# Designing a minibinder against ribosome-binding factor A

The target is ribosome-binding factor A from Candidatus Jorgensenbacteria, or possibly one domain of it: MREYRNLKIASVIQAALGQVLIRDFDFEGVVVTVLTVEVSPDLLQAKIGLGVLPREKELEVVTALNGSHRRLEHLLLKQMRIRNSPNLVFEISA

The starting binder is a helical protein of 84 residues: QEEEEEFIEDLKKLEEIVDQIAEIVERLAKEVKPPSKRRLRKFVKKARKILKEVPDKSPEELKRTLKILGAHARHLRELAERNQ

Predicted starting complex, target first:
Amino acid sequence: MREYRNLKIASVIQAALGQVLIRDFDFEGVVVTVLTVEVSPDLLQAKIGLGVLPREKELEVVTALNGSHRRLEHLLLKQMRIRNSPNLVFEISA
Amino acid sequence: QEEEEEFIEDLKKLEEIVDQIAEIVERLAKEVKPPSKRRLRKFVKKARKILKEVPDKSPEELKRTLKILGAHARHLRELAERNQ
Repeated sequence: MREYRNLKIASVIQAALGQVLIRDFDFEGVVVTVLTVEVSPDLLQAKIGLGVLPREKELEVVTALNGSHRRLEHLLLKQMRIRNSPNLVFEISA
Repeated sequence: QEEEEEFIEDLKKLEEIVDQIAEIVERLAKEVKPPSKRRLRKFVKKARKILKEVPDKSPEELKRTLKILGAHARHLRELAERNQ
């Protein structure tokens, strides 16, 4: 009956961040896609599972996105119209 | 035998996904600023290159490609619907 708030937030983040990555980022010769989002129960951390093509670019992308997490959190706040973003941590999911 | 048929079927699915991506991108390109328009069209070129190269890859890589580009098409479709 009662939904877990972190699952609802994860769904919203997945849609918003997928759009942010399409609109605001370009990795030359690389496709980057959000596959999964997992938000901690305390709502303080979000693990973002990425798909990256080609496979040999996975580390470069993860490193770049983790290095840019503050910018991504800012864009996410604006997209979602919320006051606080979870800390975003990026990893390869596929 | 059945693995080959599945591979061919998955290639057809991937082609359909790439065509959907191209269609959605052209719709979005009419409504976005020039930097985003160029980025979206560049993505279509990347997707078409992947489609051209994937027949030389493993069945596992084709499945992974389907998952990733399928999810990307879904994100694009959601973006296009919100701009409507």

## The site

The binder's third helix lies across a target helix bearing Gln14, Ala15, Gly18, Gln19 and Ile22, and across strands bearing Val31 to Leu35 and Gly51 to Leu53. Its second helix faces target Arg23, Asp24 and the loop from Phe25 to Val30.

All the structures and binding outcomes here are computed, and none is measured. Each design is made from the current lead and compared with it, beginning with the starting binder. Mutations are always in the binder.

## The binder's loop and third helix

Does mutating lysine 33 to glycine strengthen the binder's hold on the target?

No, predicted binding stays roughly where it was. Neither side chain keeps a steady contact with the target from this loop position, so the interface has little to gain or lose. The starting binder remains the current lead.

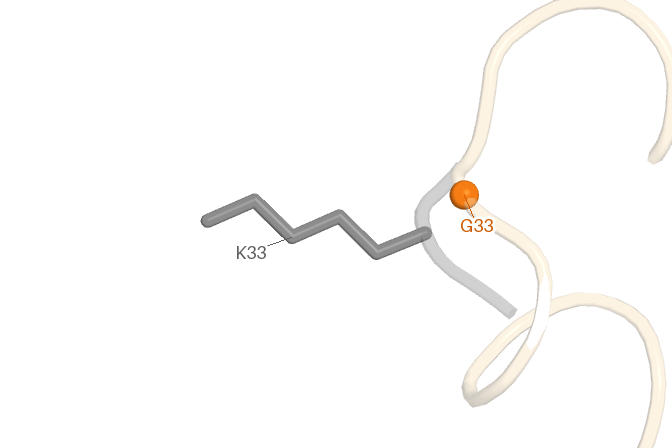
Lysine 33 to glycine, with the old side chain in gray and the new in orange; target residues, blue in these close-ups, are too distant to appear here. Throughout, dashed lines are the polar contacts of just the one model drawn; the text follows the consensus of the predictions, so the two can differ.

Is histidine 72 to asparagine a gain, a loss or neutral for binding?

It is a predicted gain. The histidine rests against target Ile22 and Thr33 and hydrogen-bonds to Thr33. Asparagine keeps that bond and the Ile22 contact, and adds a hydrogen bond to the backbone of target Val32. A short amide, able to both donate and accept hydrogen bonds, probably suits this strand edge better than a ring. This design becomes the current lead.

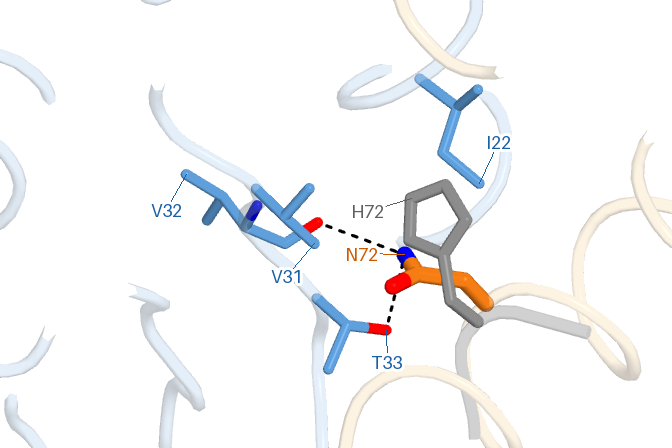
Histidine 72 to asparagine, with target Ile22, Val31, Val32 and Thr33.

Does histidine 75 to glutamine leave binding intact?

No, it impairs predicted binding. Glutamine preserves the hydrogen bond to the backbone of target Val34 but gives up the ring's packing against target Gln14 and Gly18. Glycine has no side chain, so it leaves room on a helix surface that a flat ring probably fills better than a flexible amide. The mutation is dropped.

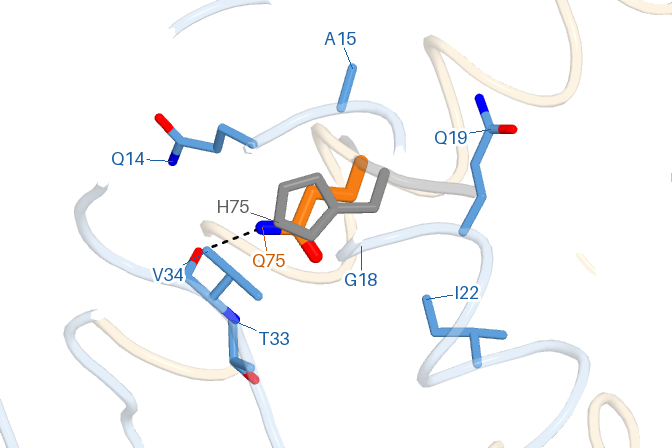
Histidine 75 to glutamine, with target residues including Gln14, Gly18 and Val34.

Do histidine 75 to tyrosine and glutamate 78 to leucine together tighten binding?

Yes, predicted binding strengthens. Tyrosine keeps the histidine's contacts, adds a hydrogen bond to target Gln14, and spreads over target Ala15, Gln19, Ile22 and Val34. Leucine settles against target Ala15 and Gln19, which the glutamate only grazes. Both plausibly help by covering more of the target helix, though their shares cannot be separated. The pair joins Asn72 in the current lead.

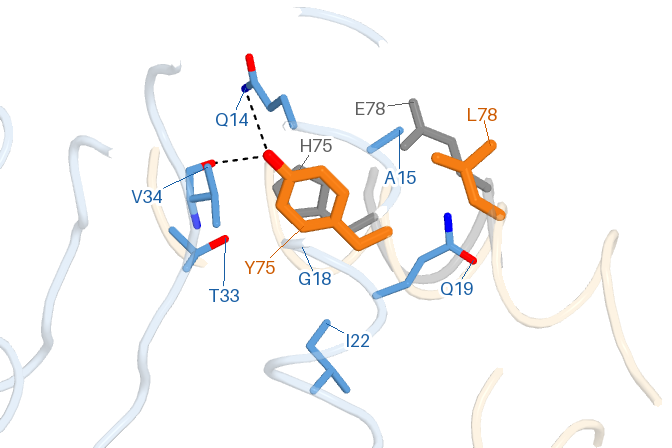
Histidine 75 to tyrosine and glutamate 78 to leucine, with target residues including Gln14, Ala15, Gln19 and Ile22.

## Along the target's strands and helices

Is the design with arginine 64 to tyrosine and isoleucine 68 to glutamine a gain, a loss or neutral?

It is predicted to be neutral. The arginine forms a salt bridge with target Glu58 but also lies near the like charge of target Arg55. Tyrosine sheds both interactions, keeps a hydrogen bond to the backbone of target Val52, and leans on target Leu53 and Arg55. Glutamine retains most of the isoleucine's packing and hydrogen-bonds to target Thr33 and the Val52 backbone, while binder Asn72 loses its bond to target Val32. These trades may cancel, and the current lead stands.

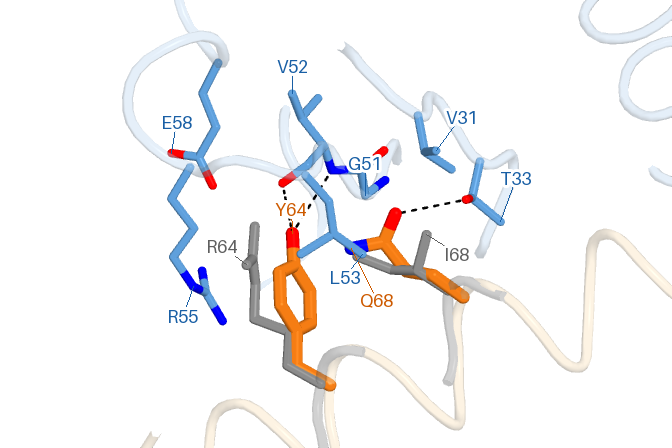
Arginine 64 to tyrosine and isoleucine 68 to glutamine, with target residues including Thr33, Val52, Leu53, Arg55 and Glu58.

Does binding survive arginine 64 to methionine?

Yes, predicted binding is essentially untouched. Methionine makes no lasting contact, whereas the arginine reaches target Val52, Arg55 and Glu58. The arginine therefore seems to contribute little overall, perhaps because repulsion from Arg55 offsets its favorable contacts. The current lead keeps arginine.

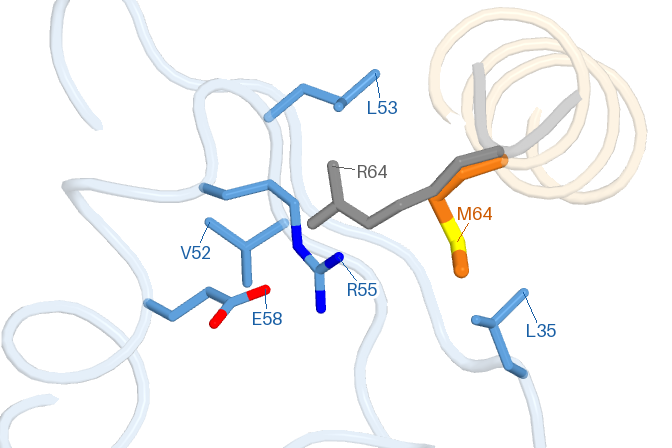
Arginine 64 to methionine, with target residues including Val52, Arg55 and Glu58.

Do asparagine 72 to valine and leucine 79 to glutamine strengthen the binder's grip?

No, predicted binding gets weaker. Valine still touches target Thr33, but it loses target Ile22, and its side chain cannot replace the asparagine's hydrogen bonds to target Val32 and Thr33. At binder position 79, packing against target Gln19 and Arg23 gives way to a hydrogen bond from the binder's backbone to Gln19. The lost strand bonds are a plausible cause, but either mutation could be responsible. Neither is kept.

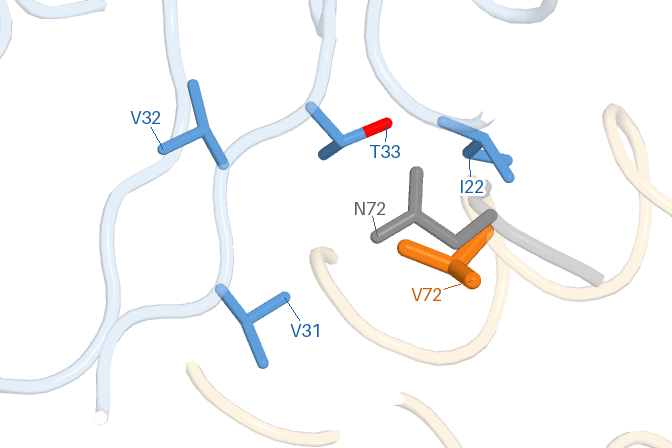
Asparagine 72 to valine, with target Ile22, Val31, Val32 and Thr33.

Do serine 36 to leucine and arginine 82 to asparagine amount to a gain, a loss or neither?

Neither, according to the prediction. Leucine exchanges the serine's hydrogen bond to the backbone of target Arg23 for packing against that residue. Asparagine gives up the arginine's contacts with target Gln79, removes a positive charge near Arg23, and hydrogen-bonds to target Gln19. These look like even exchanges, and the current lead is unchanged.

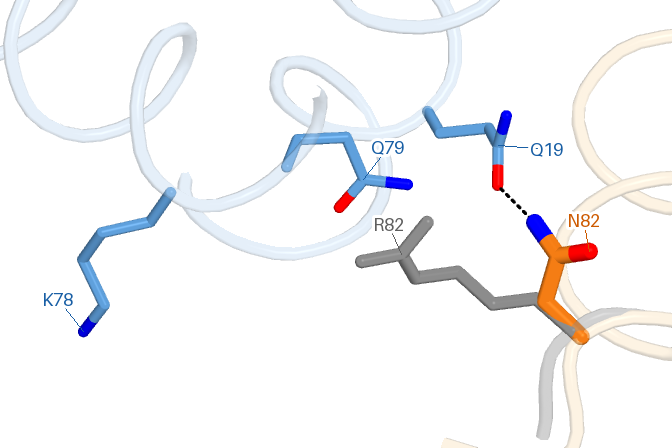
Arginine 82 to asparagine, with target Gln19, Lys78 and Gln79.

Do alanine 71 to valine and tyrosine 75 to glutamine leave binding intact?

No, predicted binding suffers. Valine extends the alanine's contact with target Thr33 to target Leu35. Glutamine, however, only brushes the surface around target Gln14, Gly18 and Val34, where the tyrosine packs broadly and forms hydrogen bonds. Since glutamine also fares worse than histidine here, losing the ring is the likelier cause, though valine is not tested alone. Both mutations are set aside.

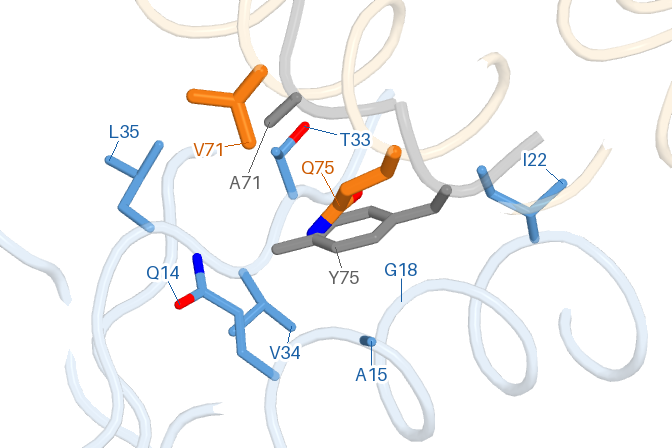
Alanine 71 to valine and tyrosine 75 to glutamine, with target residues including Gln14, Gly18, Thr33, Val34 and Leu35.

## The flanks of the interface

Does phenylalanine 43 to leucine improve the hold on the target?

No, predicted binding stays about level. Both side chains sit against target Val31, suggesting that this hydrophobic contact does not need an aromatic ring. The current lead retains phenylalanine.

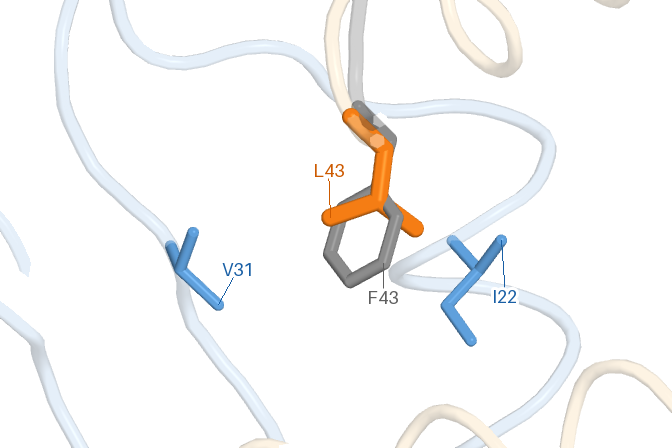
Phenylalanine 43 to leucine, with target Ile22 and Val31.

How does arginine 82 to glutamate rate for binding: gain, loss or neutral?

It rates as neutral in the prediction. Glutamate removes the like-charge pairing with target Arg23 and hydrogen-bonds to target Gln79, replacing the arginine's packing and bond to that residue's backbone. Even reversing the charge makes little difference, so this position near the binder's end seems permissive. The mutation is not carried forward.

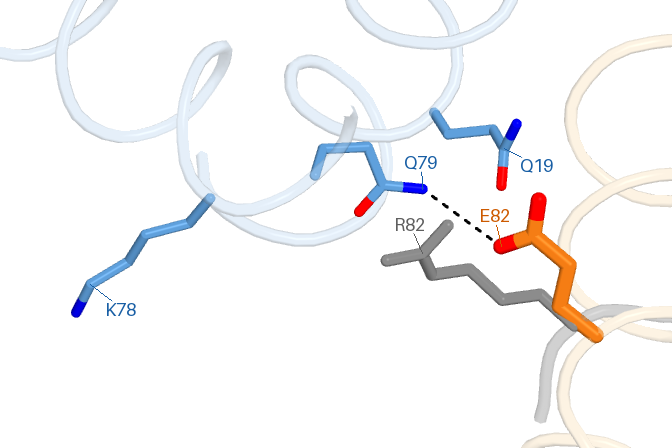
Arginine 82 to glutamate, with target Gln19, Lys78 and Gln79.

Is binding preserved with lysine 42 to arginine and alanine 71 to serine?

Yes, predicted binding is much the same. Arginine maintains the lysine's salt bridge with target Asp26. Serine stays against target Thr33, as the alanine does, and adds hydrogen bonds to it and to the backbone of target Val34. These bring no evident benefit, perhaps because a hydroxyl must give up water to form them. The current lead stays.

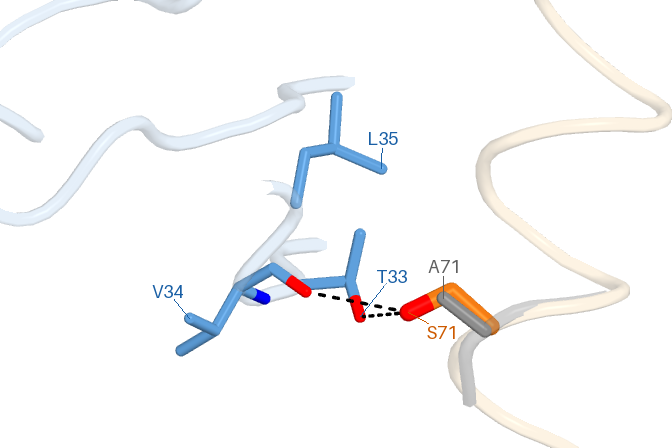
Alanine 71 to serine, with target Thr33, Val34 and Leu35.

Do lysine 67 to arginine and leucine 78 to isoleucine make binding stronger?

No, predicted binding hardly moves. Arginine lies against target Leu35 as the lysine does, presumably through its hydrocarbon stem. Isoleucine keeps the leucine's contact with target Gln19 but loses target Ala15. Both swaps conserve the side chain's chemistry, and neither is adopted.

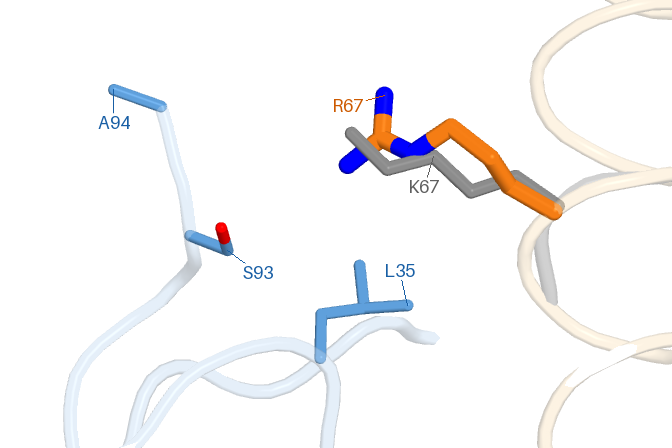
Lysine 67 to arginine, with target Leu35, Ser93 and Ala94.

## The second helix and the target's loop

Is leucine 40 to methionine a gain, a loss or neutral for binding?

It is a large predicted loss. The leucine only skims target Ile22, while methionine packs against both Ile22 and target Arg23. Elsewhere, some contacts appear, while those of binder Lys46, Lys67 and Ile68 with target Val31, Leu35 and Val52, respectively, disappear. The contacts do not explain so large a drop; leucine may help position the binder's own helices. The current lead keeps it.

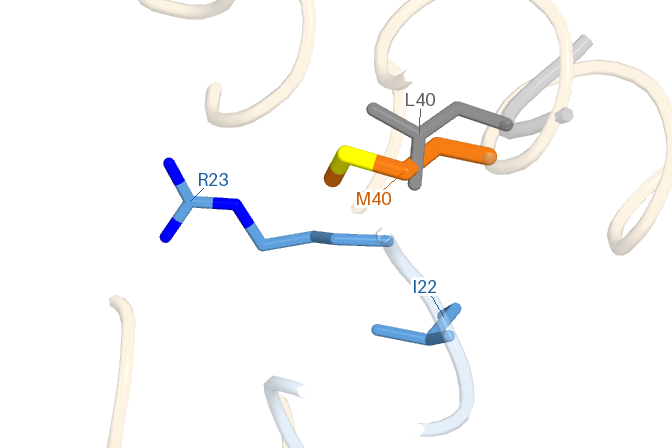
Leucine 40 to methionine, with target Ile22 and Arg23.

Does lysine 46 to valine leave binding intact?

No, it weakens predicted binding. The lysine forms a salt bridge with target Asp26, hydrogen-bonds to the backbone of target Phe27 and Val30, and lies along Gly29 to Val31. Valine keeps only the packing against target Gly29 and Val31. This loop appears to favor a long side chain with a positive tip that reaches both acid and backbone oxygens. Lysine stays.

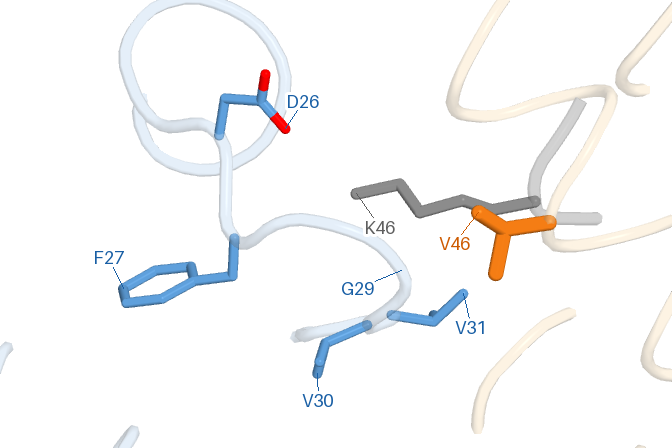
Lysine 46 to valine, with target Asp26, Phe27, Gly29, Val30 and Val31.

Do leucine 40 to asparagine and lysine 67 to leucine strengthen binding?

No, predicted binding gets much weaker. Asparagine loses even the leucine's faint contact with target Ile22, and Leu67 scarcely reaches target Leu35, on which the lysine rests. Binder Ser36 and Arg39 also lose their hydrogen bonds to the backbone of target Arg23. A disturbed second helix would fit the methionine result at position 40, but Leu67 may share the blame. The pair is discarded.

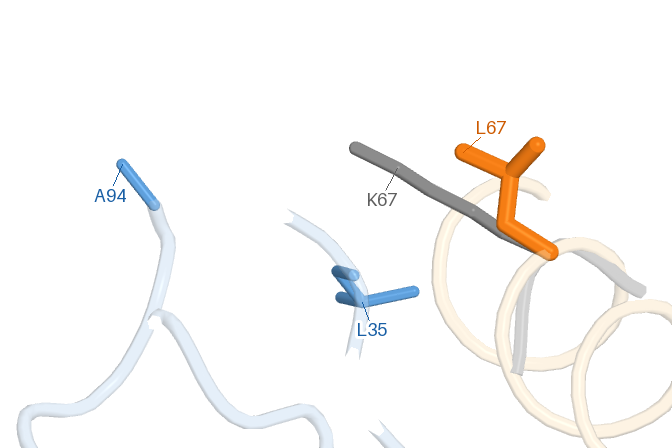
Lysine 67 to leucine, with target Leu35 and Ala94.

Is the design with arginine 39 to histidine and lysine 67 to arginine a gain, a loss or neutral?

The prediction is neutral. Histidine reproduces the arginine's hydrogen bond to the backbone of target Arg23 and its packing along target Asp24, Phe25 and Asp26, suggesting that a full positive charge is unnecessary here. Arg67 keeps the contact with target Leu35 and adds a hydrogen bond to the backbone of target Ala94, without apparent benefit. The current lead stands.

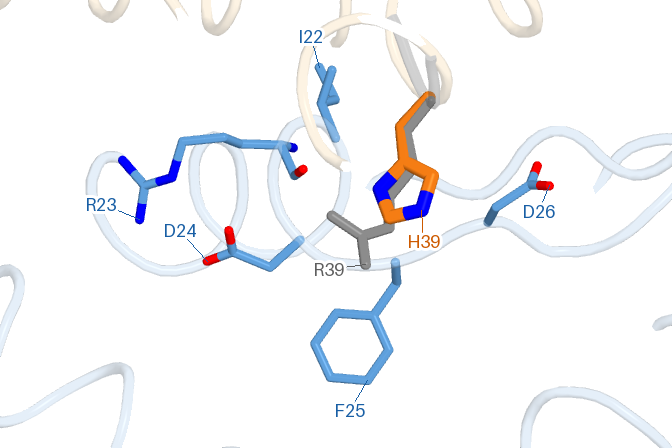
Arginine 39 to histidine, with target Ile22 through Asp26.

## What this target wants from a binder

The best design carries histidine 72 to asparagine, histidine 75 to tyrosine and glutamate 78 to leucine. It is predicted to bind far better than the starting binder, and its interface is modelled with confidence.

Its sequence is: QEEEEEFIEDLKKLEEIVDQIAEIVERLAKEVKPPSKRRLRKFVKKARKILKEVPDKSPEELKRTLKILGANARYLRLLAERNQ

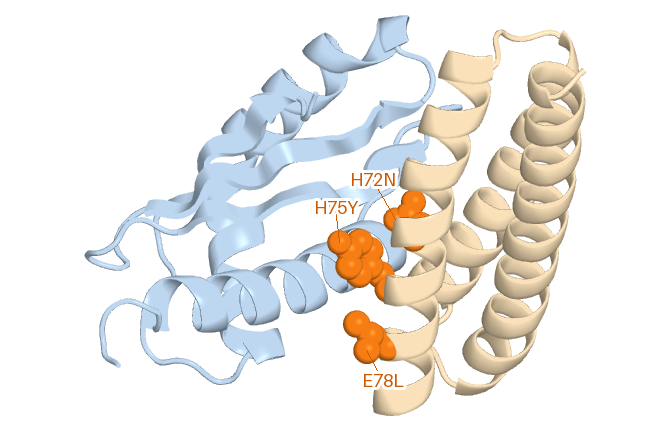
The final complex, with the target in pale blue, the binder in pale orange and the side chains that differ from the start as orange spheres.

The predictions favor a short amide at binder position 72, hydrogen-bonding to the target strand at Val32 and Thr33. They favor a ring at 75 over target Gly18, with the best result coming from tyrosine paired with a hydrophobic residue at 78, beside target Ala15 and Gln19. At 46 they favor a long, positive side chain that engages target Asp26 and the loop backbone. Binder Phe43, Ile50, Ile68 and Leu76 provide hydrophobic packing around target Ile22, Val31 and Leu53, though their individual importance is not established.

Binder positions 33, 43, 64 and 82 tolerate the mutations tried, as do 36, 39, 42, 68 and 71 in certain pairs, and arginine can stand in for lysine at 67. Added hydrogen bonds at 67, 68 and 71 bring no predicted gain in those designs.

The predictions argue against glutamine at 75, valine at 46, and valine at 72 combined with glutamine at 79. Above all, they favor keeping Leu40: it has little contact with the target, yet both designs that replace it suffer large predicted losses.